# Editing a nanobody against a Xanthomonadaceae shikimate kinase

The target, shikimate kinase: MGRSVRMAAFSRIKIAGMNPAPHLVLVGPMGAGKTSIGRRIAARLGLPFTDMDAAIEERAGTKVALIFEVEGEAGFRAREREMLAELLLHTPSGVIATGGGVVLDADNRRLLQAHAFVVHLDLGVDGQLERLARDRTRPLLQRPDREAVLHSLAGERGGLYAEIADLRFSTEGMAAHDAALRLARLVDGQWQRSEAAA

The starting nanobody (VHH): EVQLVESGGGVVQPGGSLRLSCAASGFTVRNSYMSWVRQAPGKGPEWVSSIIGRKDTRLYADSVKGRFTISRDNSKNTLYLQMNSLRPEDTALYYCAKENVELLLYEYSSQGTLVTVSS

In silico complex, binder last:
């Protein structure tokens, strides 16, 4: 069954970009629902789910915050590059939720385009603020500085998400369950799964 | 090792000026999201000003707009806060902080320098 689907997909390759692809990868800004929606999609598809930041923490034996403190941004980005390459090149097909900054590295973007069906989970700054405001463990800061940071990140990264995406999906105004159901239908129609290469 | 060392605090009369400096080591201030925060006696932290992004977008709390100016000097890896027309309510411990934009929290902050505005 898997052999016939793979052979048919290769012999009738469509112009649909990164189809077939062995991985489904979620990219997008913080608060867009990459982990919650990704976990739900993986369960529906019967695929393993990986949260990349959690995988980096597990390998390092410590939290992302401490990685940044000890090794700086450059150290975190190096670990991010290595983890992404491992997941895309050496791990069975699955659903991967990525950090918001994964797209900053051009090599990461090339690997994603070559080995994944990329879903851009889109959410505007107002939606991000609303969802992030529920985190009561964060410092009490004025909203204007948070909004400006999120706008700056959207300006720096938005084009990079759009550049590599096979599918753009807005999560604006949706609960994670409803977003996952709608996204699952779109993914079923657009992502032709392939087996991960050995 | 990341360090932020601030200086320039002191006692000044209302209407006076002070310039705070925040020297950074272990990272480059040029491309960082940097802020000044103050804490008045008996109050919680209050955001004062930020300089963010590669275009040096400058933001100010309403209480300091027009009186305070944030800037940075890449050759000295130093953040500044020029405080003019100081008022008694500006009395506080002032510290600088670096935002981690992946976590949306201050990942490093300085110890603080006291600014006292009194007649």
């Amino acid at each position: 069954m898997g052999r016939s689907v793979r052979m048919a997909a290769f012999s009738r390759i469509k112009i649909a970009g990164m189809n077939p692809a062995p991985h489904l990868v979620l990219v997008g800004p913080m608060g867009a629902g990459k982990t919650s929606i990704g976990r739900r999609i993986a369960a529906r598809l019967g695929l393993p789910f990986t949260d990349m930041d959690a995988a980096i923490e597990e390998r390092a034996g410590t939290k992302v915050a401490l990685i940044f403190e000890v090794e700086g941004e450059a150290g975190f980005r190096a670990r991010e590059r290595e983890m992404l390459a491992e997941l895309l090149l050496h791990t069975p097909s699955g659903v991967i939720a990525t950090g918001g900054g994964v797209v900053l590295d051009a090599d990461n973007r090339r690997l994603l385009q070559a080995h994944a069906f990329v879903v851009h989970l889109d959410l505007g700054v107002d939606g991000q603020l609303e969802r992030l405001a529920r985190d009561r463990t964060r410092p009490l800061l004025q909203r204007p500085d948070r909004e400006a940071v999120l706008h700056s990140l959207a300006g720096e990264r938005g084009g990079l998400y759009a550049e590599i995406a096979d599918l753009r999906f807005s999560t604006e105004g949706m609960a994670a369950h409803d977003a996952a159901l709608r996204l699952a239908r779109l993914v079923d129609g657009q992502w032709q799964r392939s087996e991960a290469a050995a | 090792e990341v360090q932020l060392v601030e200086s320039g605090g002191g006692v000044v009369q209302p209407g006076g000026s002070l310039r705070l400096s925040c020297a950074a080591s272990g990272f480059t201030v040029r491309n960082s999201y940097m802020s000044w925060v103050r804490q008045a006696p008996g109050k919680g932290p209050e955001w004062v000003s930020s300089i963010i992004g590669r275009k040096d977008t400058r933001l100010y709390a309403d209480s300091v707009k027009g009186r305070f100016t944030i800037s940075r000097d890449n050759s000295k890896n130093t953040l500044y806060l020029q405080m003019n027309s100081l008022r008694p309510e500006d009395t506080a411990l002032y510290y600088c902080a670096k935002e981690n934009v992946e976590l949306l929290l201050y990942e490093y902050s300085s110890q603080g320098t006291l600014v006292t505005v009194s007649s």

Residues are numbered sequentially along each chain, without an antibody numbering scheme.

The target's site spans helices and loops, mixing hydrophobic residues such as Met30, Phe68, Leu140 and Val149 with charged ones such as Arg77, Asp145, Glu156 and Arg157. At the start, binder Tyr33 and Ile52 rest on the target helix carrying Ser152, while binder residues 100 to 104 reach target Met30, Ala65, Phe68, Arg77 and Leu153.

All structures and binding effects here come from computation rather than experiment. Each design is made from, and compared with, the best one so far, called the parent.

## p.Tyr33Met/p.Asn100Ser

With p.Tyr33Met/p.Asn100Ser, predicted affinity falls sharply. In the parent, binder Tyr33 lies against target Val149 and hydrogen-bonds to Ser152 and Glu156, while binder Asn100 touches target Phe68. Methionine lacks the hydroxyl and serine has less reach, but the design yields no reliable pose, and neither edit can be singled out.

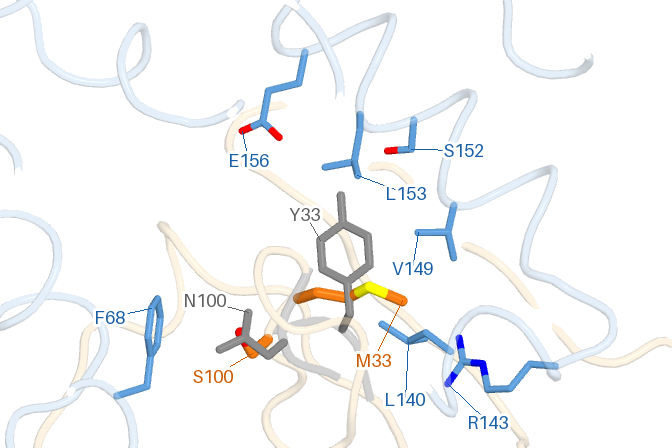
The p.Tyr33Met/p.Asn100Ser edits, old side chains gray and new ones orange, with target residues including Phe68, Ser152 and Glu156 in blue. These views use one predicted model apiece and draw its polar contacts as dashes; the text follows the consensus of the predictions, so the two can differ.

## p.Glu102Trp

The p.Glu102Trp design is predicted to bind far worse. Binder Glu102 sits against target Phe68 and forms salt bridges with Arg77 and Arg157. Tryptophan cannot be placed with confidence, but a bulky, neutral ring is probably a poor substitute for a carboxylate between arginines.

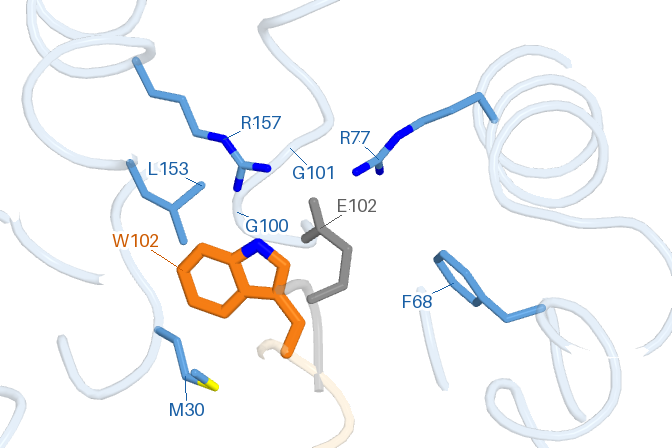
The p.Glu102Trp edit beside target Phe68, Arg77 and Arg157.

## p.Tyr33Phe

The modelled interface deteriorates with p.Tyr33Phe. Phenylalanine keeps the ring but lacks the hydroxyl that can bond to target Ser152 and Glu156. That loss is the likely cause, though the new pose is too uncertain to confirm it.

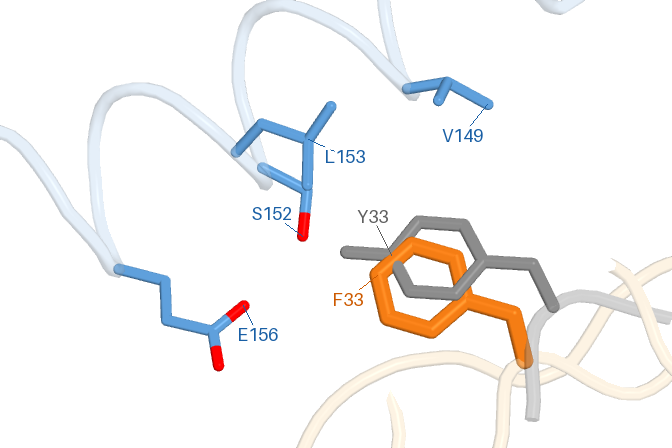
The p.Tyr33Phe edit with target Val149, Ser152, Leu153 and Glu156.

## p.Ile52Leu

Predicted affinity rises with p.Ile52Leu. Isoleucine touches target Ala148 and Ser152; leucine keeps both and adds Val149. Nearby, binder Leu59 gains contact with target Asp145. Moving the side chain's branch outward seems to fit this helix better, and the design becomes the parent.

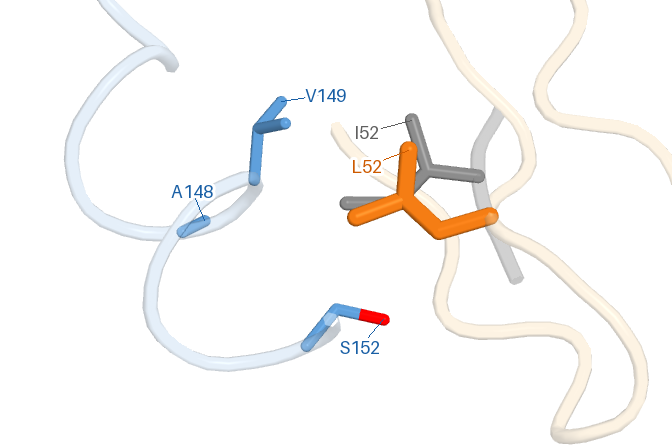
The p.Ile52Leu edit near target Ala148, Val149 and Ser152.

## p.Leu52Ile/p.Asn100Ser

The p.Leu52Ile/p.Asn100Ser design is predicted to bind much more weakly. It gives up the leucine that reaches target Val149 and shortens the side chain next to target Phe68. Both edits may contribute, but no dependable pose shows how. The parent keeps Leu52.

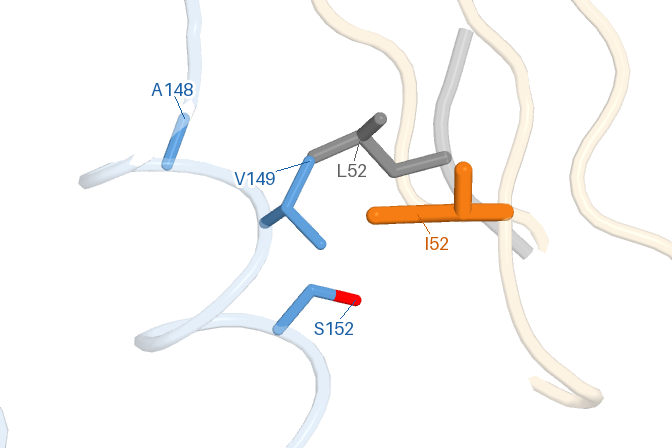
The p.Leu52Ile edit with target Ala148, Val149 and Ser152.

## p.Ser50Trp/p.Gly53His

With p.Ser50Trp/p.Gly53His, the modelled interface deteriorates greatly. Binder Ser50 hydrogen-bonds to target Arg143 and Asp145, and binder Gly53 just grazes target Glu156. Larger rings could break those bonds or crowd the surface, although the pose is unresolved and the edits are not tested separately.

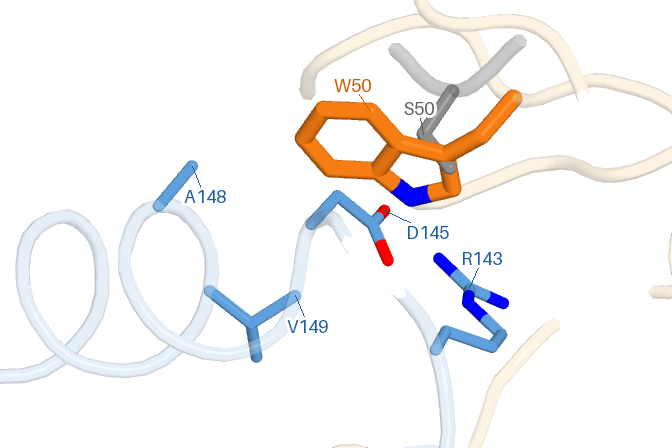
The p.Ser50Trp edit among target Arg143, Asp145, Ala148 and Val149.

## p.Leu103Tyr

Predicted affinity falls steeply with p.Leu103Tyr. Binder Leu103 rests on target Ala65, and its backbone hydrogen-bonds to target Arg138. No trustworthy pose emerges for tyrosine, whose longer, polar-tipped side chain may not suit the space leucine occupies.

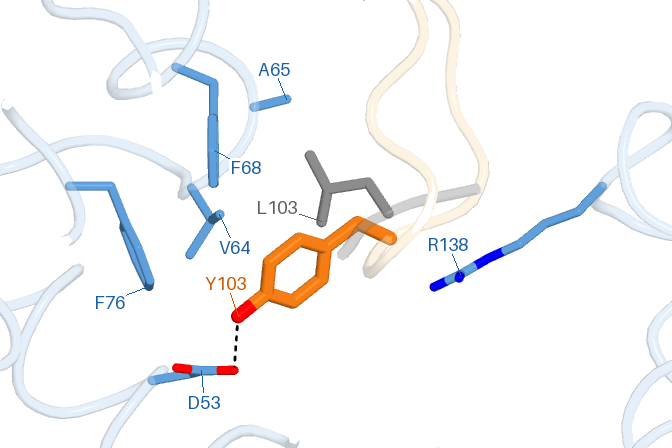
The p.Leu103Tyr edit near target Val64, Ala65, Phe68 and Arg138.

## p.Ser35Thr

The p.Ser35Thr design is predicted to bind worse. Binder Ser35 only brushes target Arg143, and threonine makes no consistent contact. Binder Glu99 now lies near the like-charged target Asp145, which may be unfavorable, but these contacts explain little.

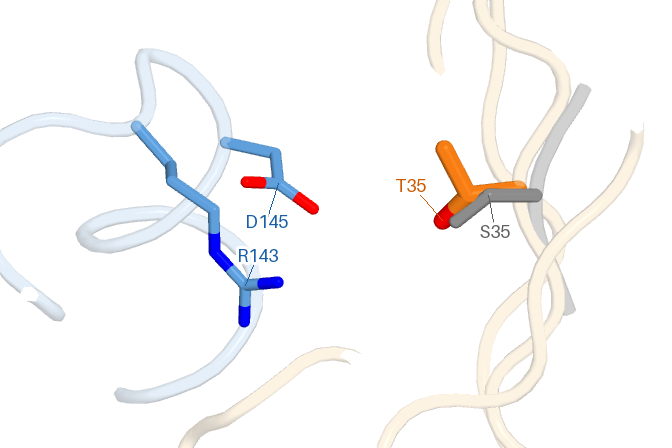
The p.Ser35Thr edit beside target Arg143 and Asp145.

## p.Leu104Met

With p.Leu104Met, the nanobody is predicted to bind more tightly. Methionine preserves leucine's contacts with target Met30, Arg138, Leu140 and Leu141, along with the backbone-to-backbone hydrogen bond to Leu140. It also reaches target Val149, suggesting that a longer, flexible chain fills this largely hydrophobic patch better. Met104 is carried forward with Leu52.

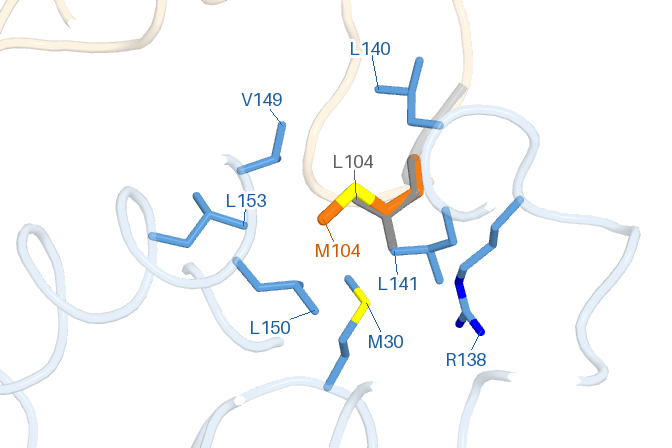
The p.Leu104Met edit among target Met30, Arg138, Leu140, Leu141 and Val149.

## p.Glu107Leu

The modelled interface improves with p.Glu107Leu. Glutamate touches target Phe68, whereas leucine lies against both Phe68 and Glu69. A neutral, hydrophobic side chain plausibly suits this aromatic and acidic pair better than another acid does. Elsewhere, binder Glu102 gains a hydrogen bond to the backbone of target Gly101. Leu107 joins the parent.

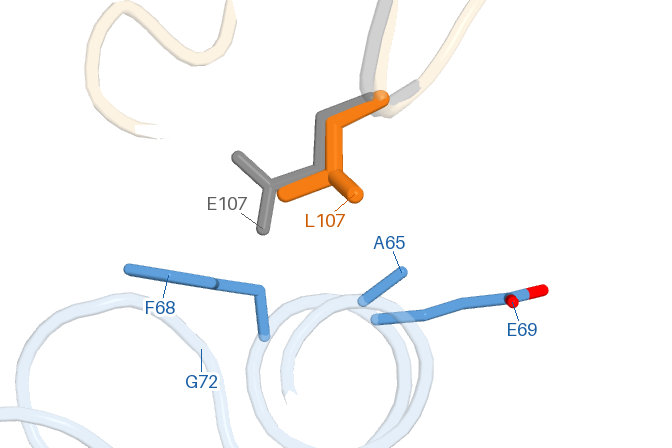
The p.Glu107Leu edit with target Ala65, Phe68, Glu69 and Gly72.

## p.Glu102Arg

The p.Glu102Arg design is predicted to bind far more weakly. The acid that pairs with target Arg77 and Arg157 becomes a positive charge. The pose is uncertain, but attraction presumably turns to repulsion. As with tryptophan, the carboxylate is lost and bulk is added.

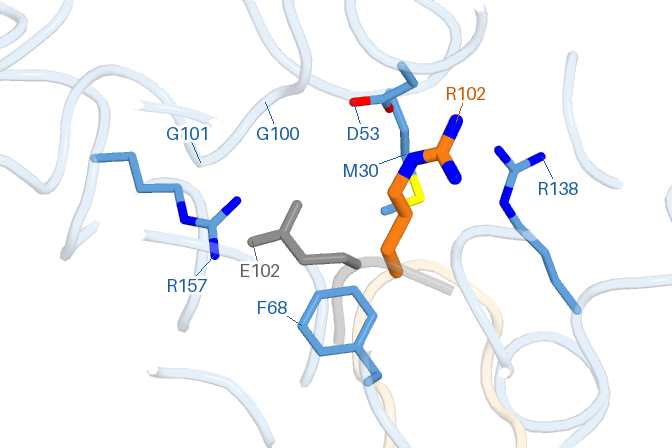
The p.Glu102Arg variant laid onto the earlier design's pose, near target Phe68, Arg138 and Arg157.

## p.Tyr33Phe on the current parent

On this parent, p.Tyr33Phe makes predicted affinity fall sharply. This time a pose is available: the ring still touches target Val149, Ser152, Leu153 and Glu156, but the hydrogen bonds to Ser152 and Glu156 vanish. Binder Glu99 also approaches target Asp145. With the ring's contacts preserved, the missing hydroxyl is the likeliest explanation.

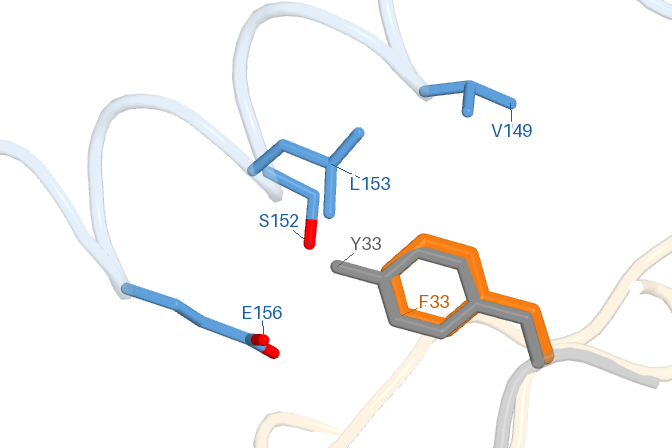
The p.Tyr33Phe edit alongside target Val149, Ser152, Leu153 and Glu156.

## p.Leu103Tyr/p.Leu105Phe

The modelled interface deteriorates severely with p.Leu103Tyr/p.Leu105Phe. Binder Tyr103 keeps leucine's contacts with target Val64 and Phe68, loses Ala65, and gains Phe76 and a hydrogen bond to Asp53. Binder residue 105 leaves target Pro139 for Ala65 and Phe68.

Meanwhile, binder Tyr33 loses target Leu153 and Glu156, hydrogen bond included, and binder Glu99 and Glu102 approach the target acids Asp145 and Glu80, respectively. The local gains appear to come at the expense of the wider fit.

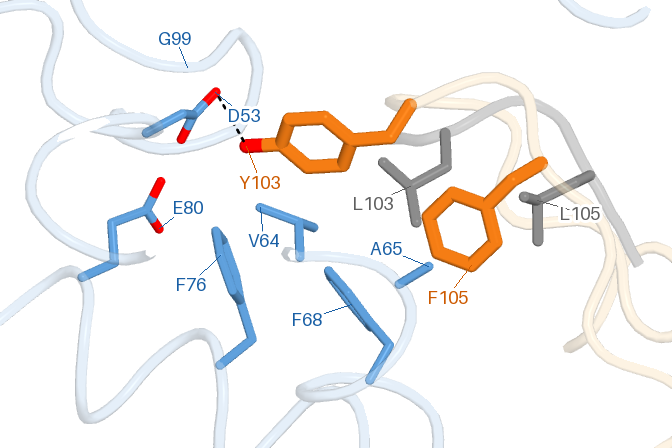
The p.Leu103Tyr/p.Leu105Phe edits with target Asp53, Val64, Ala65, Phe68 and Phe76.

## p.Glu102Tyr/p.Tyr108Ser

With p.Glu102Tyr/p.Tyr108Ser, the nanobody is predicted to bind much worse. The first edit removes the charge facing target Arg77 and Arg157. The second removes a tyrosine that leans on target Glu69 and hydrogen-bonds to the backbone of Phe68 and Glu69. Either loss could matter, and there is no reliable pose to inspect.

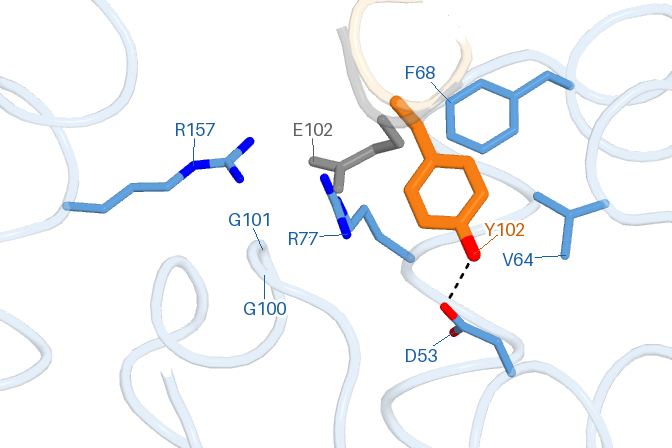
The p.Glu102Tyr edit near target Phe68, Arg77 and Arg157.

## p.Leu103Tyr on the current parent

When p.Leu103Tyr is tried alone on this parent, predicted affinity again falls steeply. Leucine here nestles against target Val64, Ala65 and Phe68, while tyrosine's placement remains uncertain. Every design with binder Tyr103 fares poorly, which suggests that this patch prefers a smaller, aliphatic side chain.

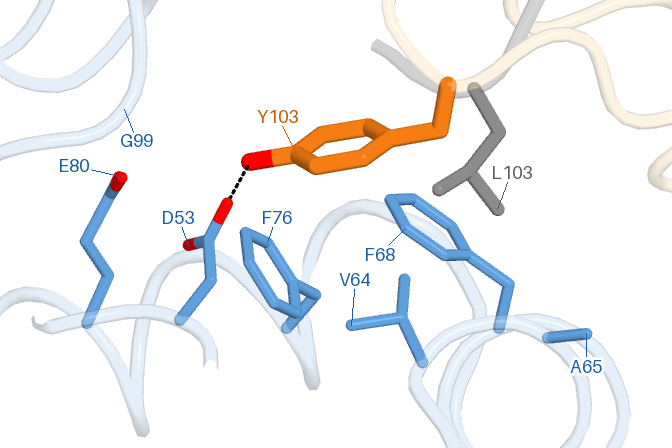
The p.Leu103Tyr edit among target Asp53, Val64, Ala65 and Phe68.

## p.Leu59Glu/p.Glu102Asp

The p.Leu59Glu/p.Glu102Asp design is predicted to bind better. Binder Glu59 touches target Asp145 and Ala148, as leucine does. Binder Asp102 keeps the salt bridges to target Arg77 and Arg157, though it loses the bond to Gly101 and sits near the like-charged Glu73.

Elsewhere, binder Arg54 meets target Glu156, and the backbone of binder Leu103 bonds to target Arg138. Binder Tyr33, Ser35 and Leu52 lose contacts with target Val149, Arg143 and Ser152, respectively. This mixed exchange does not clearly explain the gain, and neither edit can take sole credit. Both are kept.

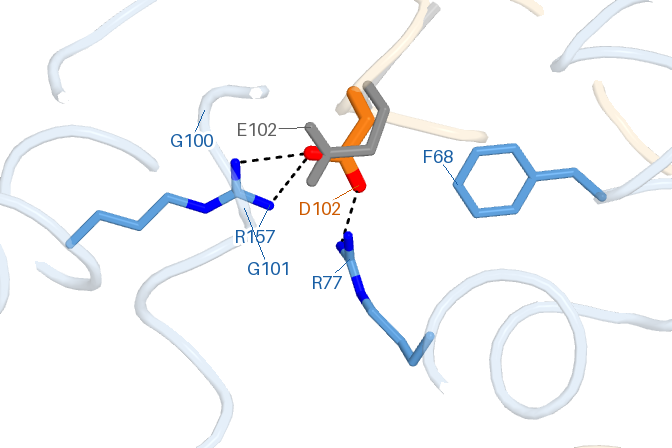
The p.Glu102Asp edit beside target Phe68, Arg77, Gly101 and Arg157.

## The final design

The best design overall carries p.Ile52Leu/p.Leu59Glu/p.Glu102Asp/p.Leu104Met/p.Glu107Leu. It is predicted to bind far better than the start, and its interface is modelled with confidence.

Its sequence: EVQLVESGGGVVQPGGSLRLSCAASGFTVRNSYMSWVRQAPGKGPEWVSSILGRKDTREYADSVKGRFTISRDNSKNTLYLQMNSLRPEDTALYYCAKENVDLMLYLYSSQGTLVTVSS

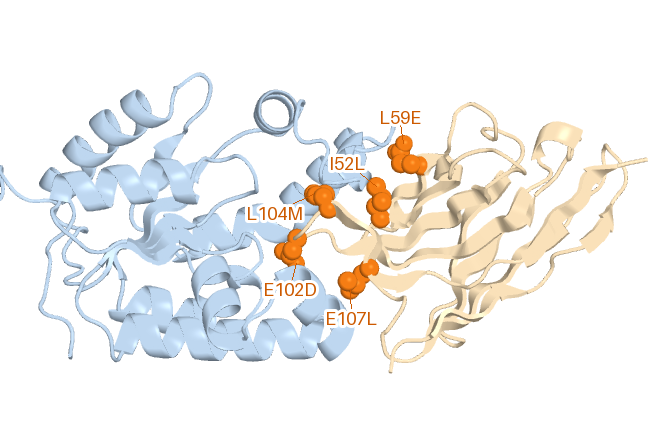
The final complex, target pale blue and binder pale orange, with side chains that differ from the start as orange spheres.

## What this target wants from a binder

The predictions favor an acid at binder position 102, paired with target Arg77 and Arg157, and a tyrosine at binder position 33, hydrogen-bonded to target Ser152 and Glu156.

Around these anchors, they favor nonaromatic hydrophobic side chains: binder Leu52 on target Ala148 and Val149, Leu103 on target Val64, Ala65 and Phe68, Met104 between target Met30 and Val149, and Leu107 on target Phe68 and Glu69. In the final model, binder Ser50, Glu99 and Tyr106 also make polar contacts with target Arg143, and binder Asn100 and Tyr108 meet target Phe68, though their individual contributions are not isolated.

The predictions argue against a bulky or positive residue at binder position 102, losing the hydroxyl at 33, tyrosine at 103, threonine at 35, and enlarging 50 and 53 together. They favor edits that extend the packing while keeping the polar anchors in place.